# Substitution by substitution: a nanobody against a bacteriocin immunity protein

Our target is a bacteriocin immunity protein from Lactobacillaceae: MSKETDQANVTALLKAISTAFQDPQVQGDADLSALLVKNSKRLSASGDYHKAAADLNQGLRYWGMAHLHGPKVLNDLYQATIDGTRGRAYQRQPTGFDN

Our starting nanobody, numbered sequentially like the target, is: QVQLVESGGGLVQAGGSLRLSCAASGYGFDSLDVGWFRQAPGKEREGVAAMDRGGGSTLYADSVKGRFTISRDKGKNTVYLQMDSLKPEDTATYYCAAWDPRSVLLEGAHWGQGTQVTVSS

Structure prediction before any mutation:
């Protein structure tokens, strides 16, 4: 059960990385390119979804703080990392309608 | 919609401290990531500190790490920035922002009007 879920998460994250890396703005940004390559290698070598998702999540958040604009594909990649790092916390509090 | 108002800015000598507050009104604030940004004259706005909606993950720009602390009080719909060991290069207009935790791009963020921080040498 958990291995199948972990493998699905690894597969989804690798696909999201591959898709993001095809974007010319991502290819042209050394920091983004390095972040994506590092975590693609990590996932392919070890299958450690949680470590890769956490590193990608943090790196993308830092990048987004430094750049007011960016390619929309980064949101898709970022969302793929949420399921591995804080998806449970966000899933337990899904509404944004309270004070 | 969420509305944000910053306060606590002012003039302070280098080495001093300030605490910025960002009061949120409207609904949905507890479900948003929050952060502080700043913009000095002639420069682009830059991220200073961010905190996820759950409060468990914080980020800081390298230039402020160890000197600034972001915090939030979900019961009071308020986010704070404690700024210690201030330097003249921290002089800027400081903005509070809140955004969808599923987005890393800030095109849809809610922004305050800003509060001026001036650090004299």

Every structure and every effect on binding described here is a computational prediction, not a measurement.

## 1. Binder positions 50, 57 and 105

We begin with Ala50→Tyr, Ser57→Trp and Leu105→Trp, and the variant ranks far lower than the start. Originally, Ala50 rests on target Met65, Ser57 hydrogen-bonds to target Arg61, and Leu105 lies against target Gly70, Leu74 and Asn75. The aromatic replacements may be too bulky, but no reliable pose emerges to tell us.

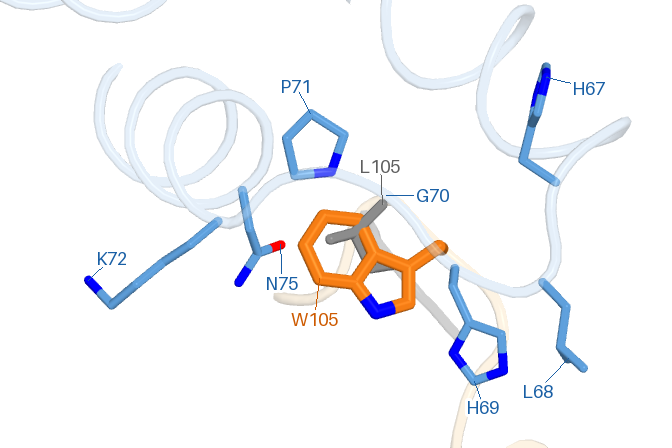
Leu105→Trp near target Gly70 and Asn75, with the old side chain gray, the new one orange and target residues blue. Throughout, dashed lines are the polar contacts of just the one model drawn; the text goes by what most predictions agree on, which may be fewer bonds.

## 2. Binder positions 33, 59, 104 and 105

Asp33→Glu, Leu59→Tyr, Val104→Tyr and Leu105→His together rank far lower. In the start, Val104 of the CDR3 loop nestles among target Leu60, Arg61, Leu74 and Tyr78. Tyrosine could crowd this largely hydrophobic pocket, although the variant's placement is too uncertain to check.

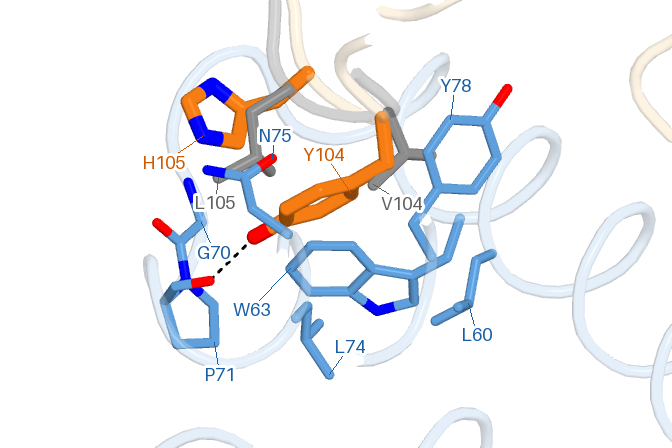
Val104→Tyr and Leu105→His with target Leu60, Leu74, Asn75 and Tyr78.

## 3. Binder positions 31, 59 and 105

With Ser31→Thr, Leu59→Phe and Leu105→Asp, the design ranks far lower, again without a dependable pose. Burying a charge where leucine sat is plausibly costly. Every variant so far replaces binder Leu105, but none isolates it.

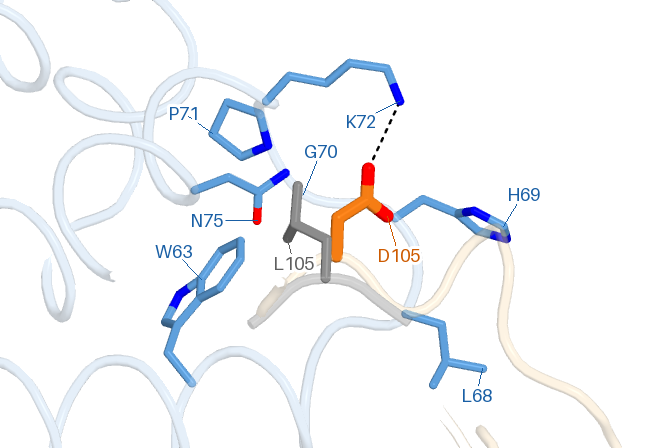
Leu105→Asp beside target Trp63, Gly70 and Asn75.

## 4. Binder positions 28, 59, 103 and 106

Next come Gly28→Met, Leu59→Trp, Ser103→Asp and Leu106→Gln, which rank far lower. The binder shifts, and Trp59 reaches target Ala66 while leaving Arg61. Binder residues 47, 57, 102 and 103 lose their hydrogen bonds. New salt bridges and a bond from Gln106 to target Gly64 apparently cannot compensate.

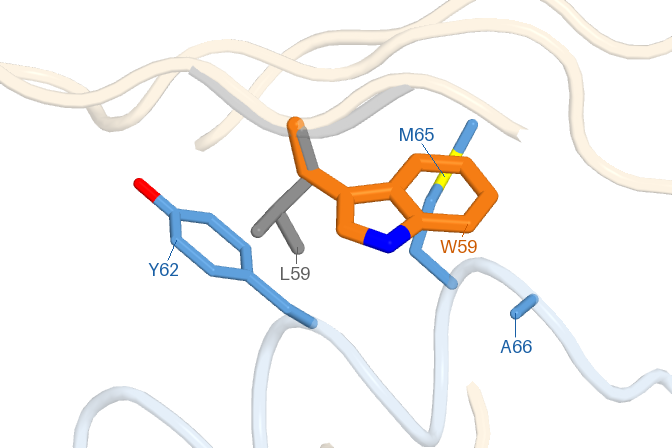
Leu59→Trp with target Tyr62, Met65 and Ala66, the old binder overlaid on the new pose.

## 5. Binder positions 31, 53, 57 and 101

Ser31→Val, Arg53→Leu, Ser57→Gly and Pro101→Leu leave the ranking about level, so the start remains our incumbent, the best design so far. Binder positions 53 and 101 give up target Tyr90, suggesting that this contact is dispensable. Gly57 still hydrogen-bonds to target Arg61, using its backbone.

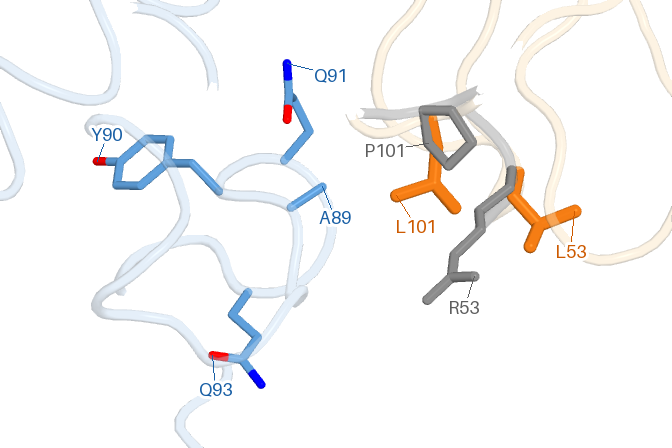
Pro101→Leu and Arg53→Leu near target Tyr90 and Gln91.

## 6. Binder positions 30, 103 and 107

The variant with Asp30→Ser, Ser103→Asn and Glu107→Asp ranks higher and becomes the incumbent. Where Ser103 hydrogen-bonded to target Asn75, asparagine leans on that residue and bonds to target Gln79. Asp107 turns a glancing contact with target His69 into a hydrogen bond. Either could explain the gain, while Ser30 makes no lasting contact.

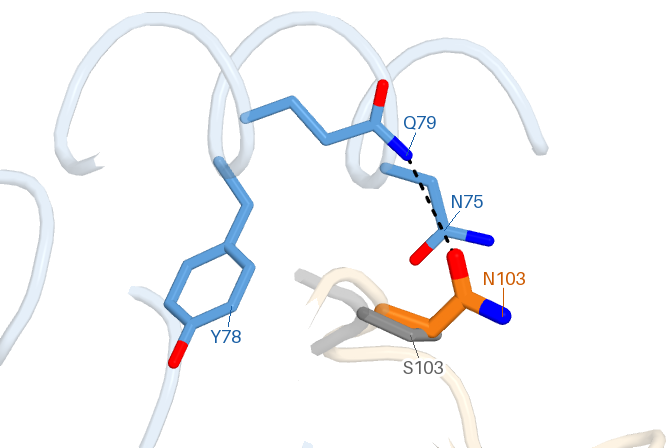
Ser103→Asn with target Asn75, Tyr78 and Gln79.

## 7. Binder positions 52, 53, 54 and 103

Now take Asp52→Ser, Arg53→Leu, Gly54→Ile and Asn103→Ser: they rank about the same, and the incumbent stays. Position 53 leaves target Phe97, Ile54 meets target Tyr90, and Ser103 recovers its bond to target Asn75. So asparagine at 103 seems optional, unless the other substitutions mask its loss.

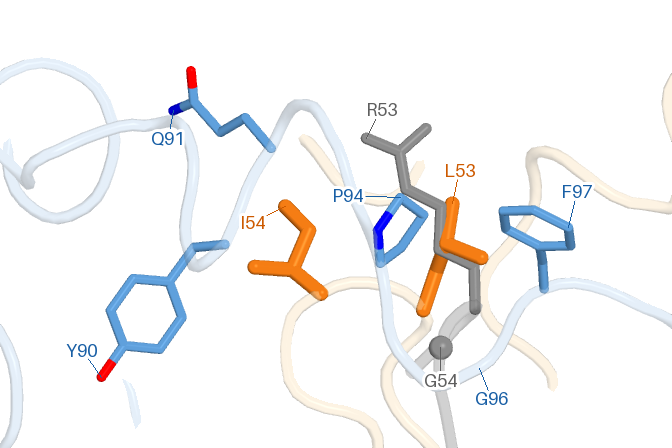
Arg53→Leu and Gly54→Ile near target Tyr90 and Phe97, the old binder overlaid on the new pose.

## 8. Binder positions 51, 57, 105 and 107

Met51→Leu, Ser57→Gln, Leu105→Asn and Asp107→Ser rank far lower. Asn105 bonds to the backbone of target Gly70 but loses leucine's packing against target Leu74. Hydrogen bonds to target Arg61, His69 and Gln79 disappear too. The new polar contact is probably poor payment for those losses.

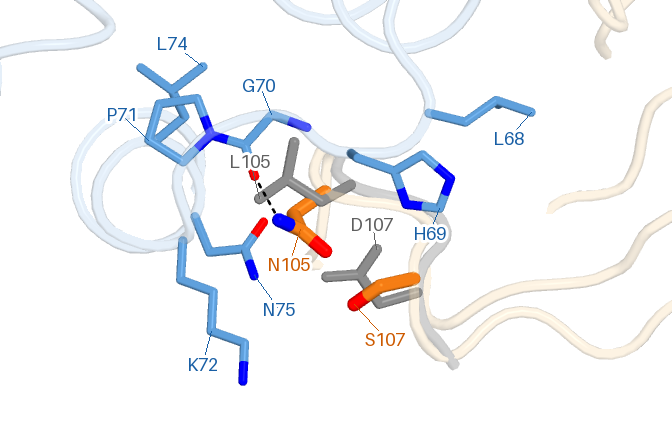
Leu105→Asn and Asp107→Ser with target His69, Gly70, Lys72 and Leu74.

## 9. Binder positions 59, 102 and 104

Combine Leu59→Tyr, Arg102→Ile and Val104→Ile, and the design ranks far lower. Isoleucine cannot keep Arg102's salt bridge to target Asp83, and Tyr59 lets go of target Arg61 and Tyr62. Ile104 still occupies the pocket, but the binder moves and Leu105 loses its backbone bond to target Asn75. Any of these could contribute.

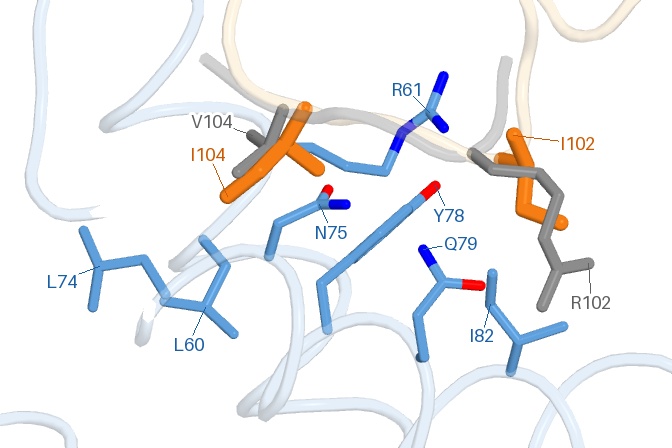
Val104→Ile and Arg102→Ile among target Leu60, Leu74, Tyr78 and Gln79.

## 10. Binder positions 52, 53 and 104

Asp52→Pro, Arg53→Tyr and Val104→Phe give a variant that ranks far lower. Phe104 extends to target Trp63 and Gly64, but the pose changes, breaking hydrogen bonds from binder Ser57 and Asn103. The ring may fit only by displacing its neighbors, and proline could also distort CDR2.

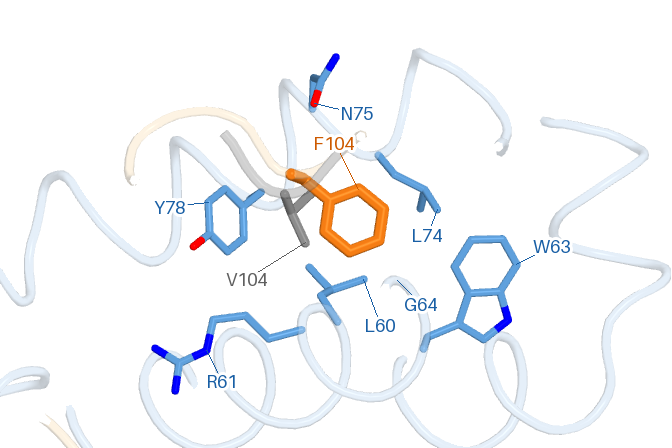
Val104→Phe with target Leu60, Trp63 and Gly64, the old binder overlaid on the new pose.

## 11. Binder positions 50, 54, 57 and 106

With Ala50→Val, Gly54→Ile, Ser57→Thr and Leu106→Phe, the variant ranks higher, and all four carry forward. Leu106 only grazed target Gly64 and Leu68; phenylalanine settles against both and adds a backbone-to-backbone hydrogen bond with Leu68. Val50 stays on target Met65. The closer fit at 106 may outweigh lost hydrogen bonds to target Arg61 and Gln79, though we cannot credit it alone.

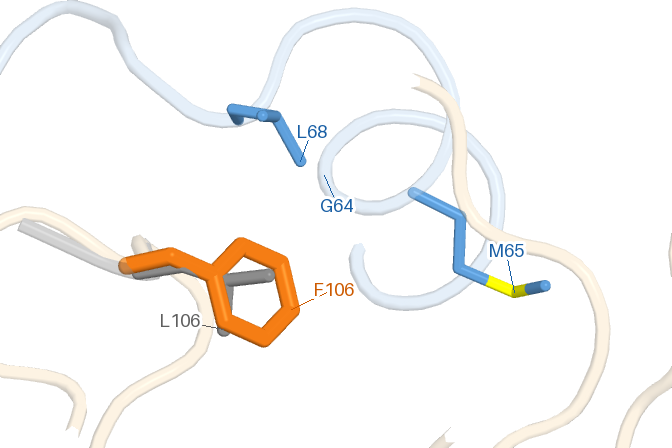
Leu106→Phe beside target Gly64, Met65 and Leu68.

## 12. Binder positions 52, 100 and 108

Asp52→Glu, Asp100→Asn and Gly108→Asn rank higher, giving us a new incumbent. Aspartate at 52 scarcely reached target Arg61. Glutamate, one carbon longer, lies against it and forms a salt bridge, which is a plausible explanation. Neither new asparagine holds a target contact, but indirect effects are possible, and binder Leu105 gains packing against target Leu74.

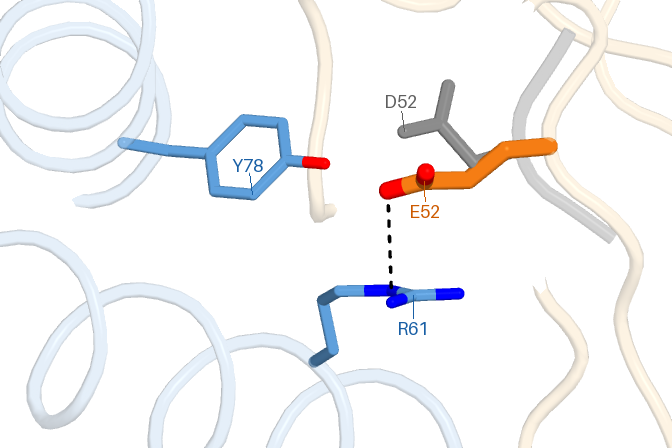
Asp52→Glu with target Arg61 and Tyr78.

## 13. Binder positions 31, 34 and 55

After Ser31→Asn, Val34→Met and Gly55→Ser, the ranking is essentially unchanged, so we keep the incumbent. None of these positions steadily engaged the target before. Now Asn31 touches target Asn99, and Ser55 makes a backbone hydrogen bond with target Tyr90. Contacts with this stretch appear to add little.

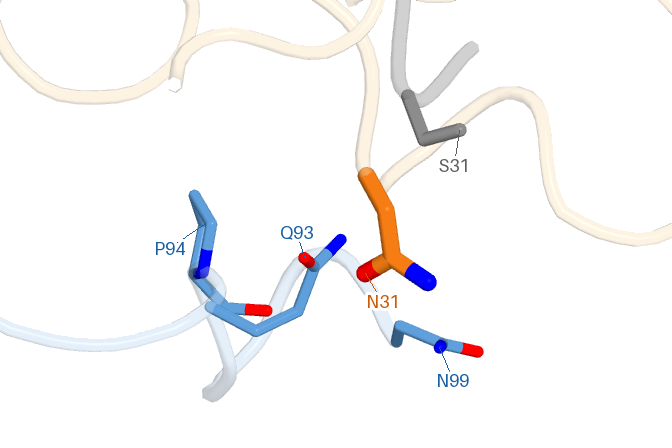
Ser31→Asn near target Gln93, Pro94 and Asn99.

## 14. Binder positions 52, 59, 101 and 107

Glu52→Leu, Leu59→Phe, Pro101→Ile and Asp107→Ala rank about level with the incumbent, which stays. Positions 52 and 107 lose their salt bridges to target Arg61 and Lys72, and Phe106 loses its backbone bond. Meanwhile binder Asp33 takes over the pairing with Arg61, Phe59 adds target Gln58, and Ile101 reaches target Tyr90. Gains and losses may simply cancel.

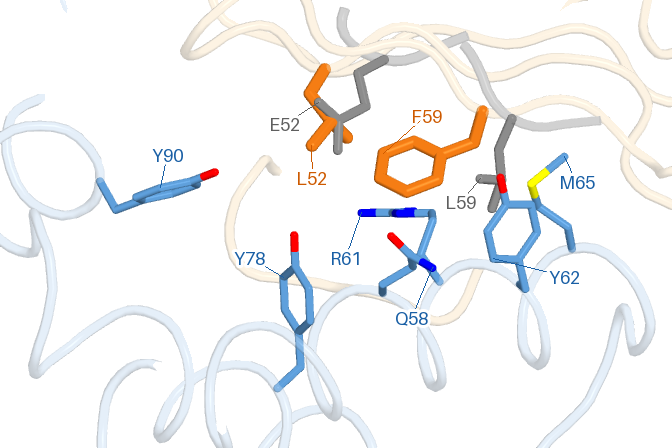
Leu59→Phe and Glu52→Leu with target Gln58, Arg61, Tyr62 and Met65.

## 15. Binder positions 52, 59, 102 and 104

The combination of Glu52→Lys, Leu59→Phe, Arg102→Leu and Val104→Ile ranks far lower. Salt bridges to target Arg61 and Asp83 vanish, and binder Leu105 loses much of its packing. We just saw Phe59 tolerated, so suspicion falls on lysine's positive charge near Arg61 and on positions 102 and 104, both also changed in variant 9.

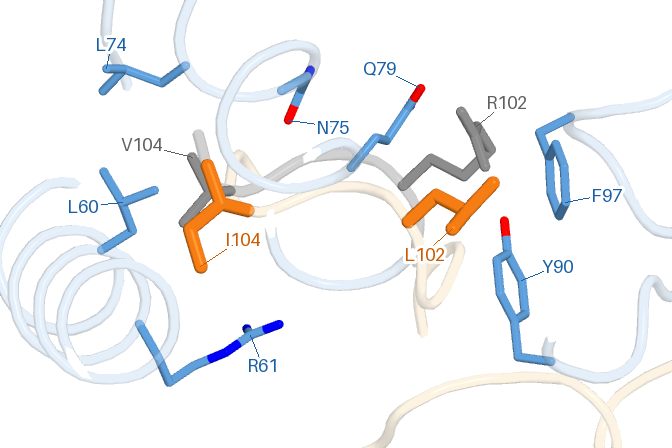
Val104→Ile and Arg102→Leu among target Leu60, Leu74, Asn75 and Gln79.

## 16. Binder positions 50, 102 and 103

Val50→Ala, Arg102→Asp and Asn103→Ser rank far lower, and no trustworthy pose emerges. Ala50 and Ser103 both belonged to the starting interface, which points toward Asp102. Arginine there paired with target Asp83, whereas aspartate would be expected to repel it.

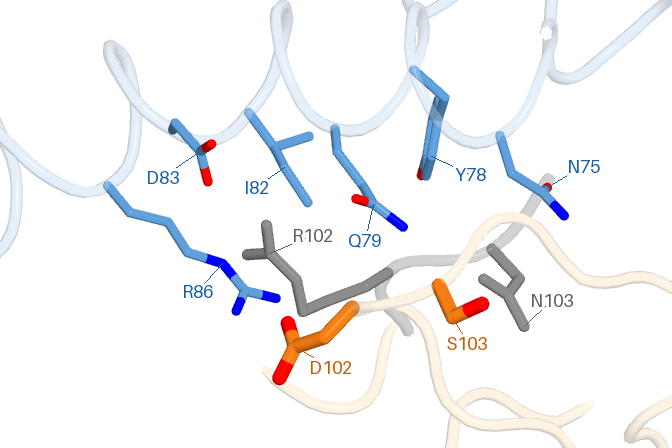
Arg102→Asp and Asn103→Ser near target Asn75, Gln79 and Asp83, the variant overlaid on the earlier design's pose.

## 17. Binder positions 103, 104 and 105

With Asn103→Arg, Val104→Tyr and Leu105→Ser, the design ranks far lower. Tyr104 spreads to target Gly70 and Pro71, but Ser105, although bonded to target Asn75, supplies none of leucine's packing. Binder Arg102 and Phe106 lose backbone hydrogen bonds. As in variant 10, a larger residue at 104 seems to gain contacts at the loop's expense.

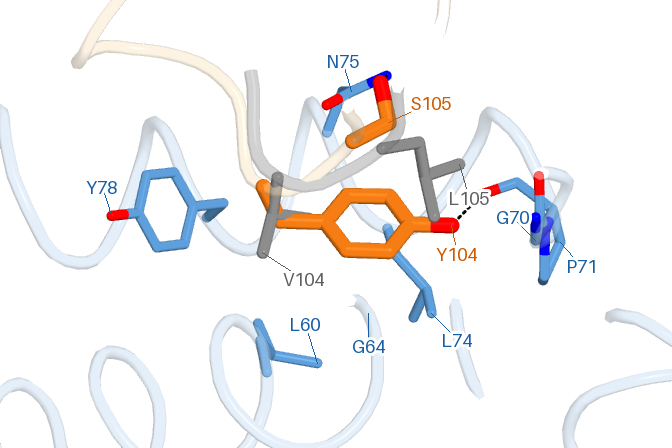
Val104→Tyr and Leu105→Ser with target Gly70, Pro71, Leu74 and Asn75.

## What the predictions favor

The best design overall is variant 12, which also carries the substitutions of variants 6 and 11. It ranks far higher than the start, and its interface is predicted with confidence.

Its sequence is: QVQLVESGGGLVQAGGSLRLSCAASGYGFSSLDVGWFRQAPGKEREGVAVMERIGGTTLYADSVKGRFTISRDKGKNTVYLQMDSLKPEDTATYYCAAWNPRNVLFDNAHWGQGTQVTVSS

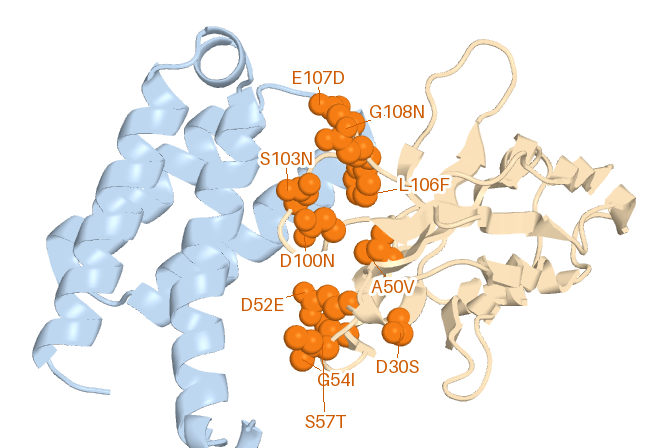
The final complex, with the target pale blue, the binder pale orange and side chains that differ from the start as orange spheres.

So what does this target want? The predictions favor a CDR3 that fits closely against its helices. That means arginine at binder position 102 to meet target Asp83, compact valine at 104 among target Leu60, Leu74 and Tyr78, and hydrophobic leucine at 105, with backbone bonds from both 104 and 105 to target Asn75. Phenylalanine suits 106, against target Gly64 and Leu68, while serine or asparagine serves at 103.

Around that core, they favor a small hydrophobic residue at binder position 50 and leucine, or possibly phenylalanine, at 59, covering target Met65. Framework Phe37, Arg45 and Trp111 gather around target Leu68. Acidic side chains at 52 and 107 complement target Arg61 and Lys72, though other contacts seem able to replace them.

What should we avoid? Every variant that replaces binder Arg102, enlarges Val104 or replaces Leu105 ranks far lower, always with other substitutions alongside. Extra contacts around target Tyr90 bring no evident gain. The predictions favor keeping that central trio and refining the fit beside it.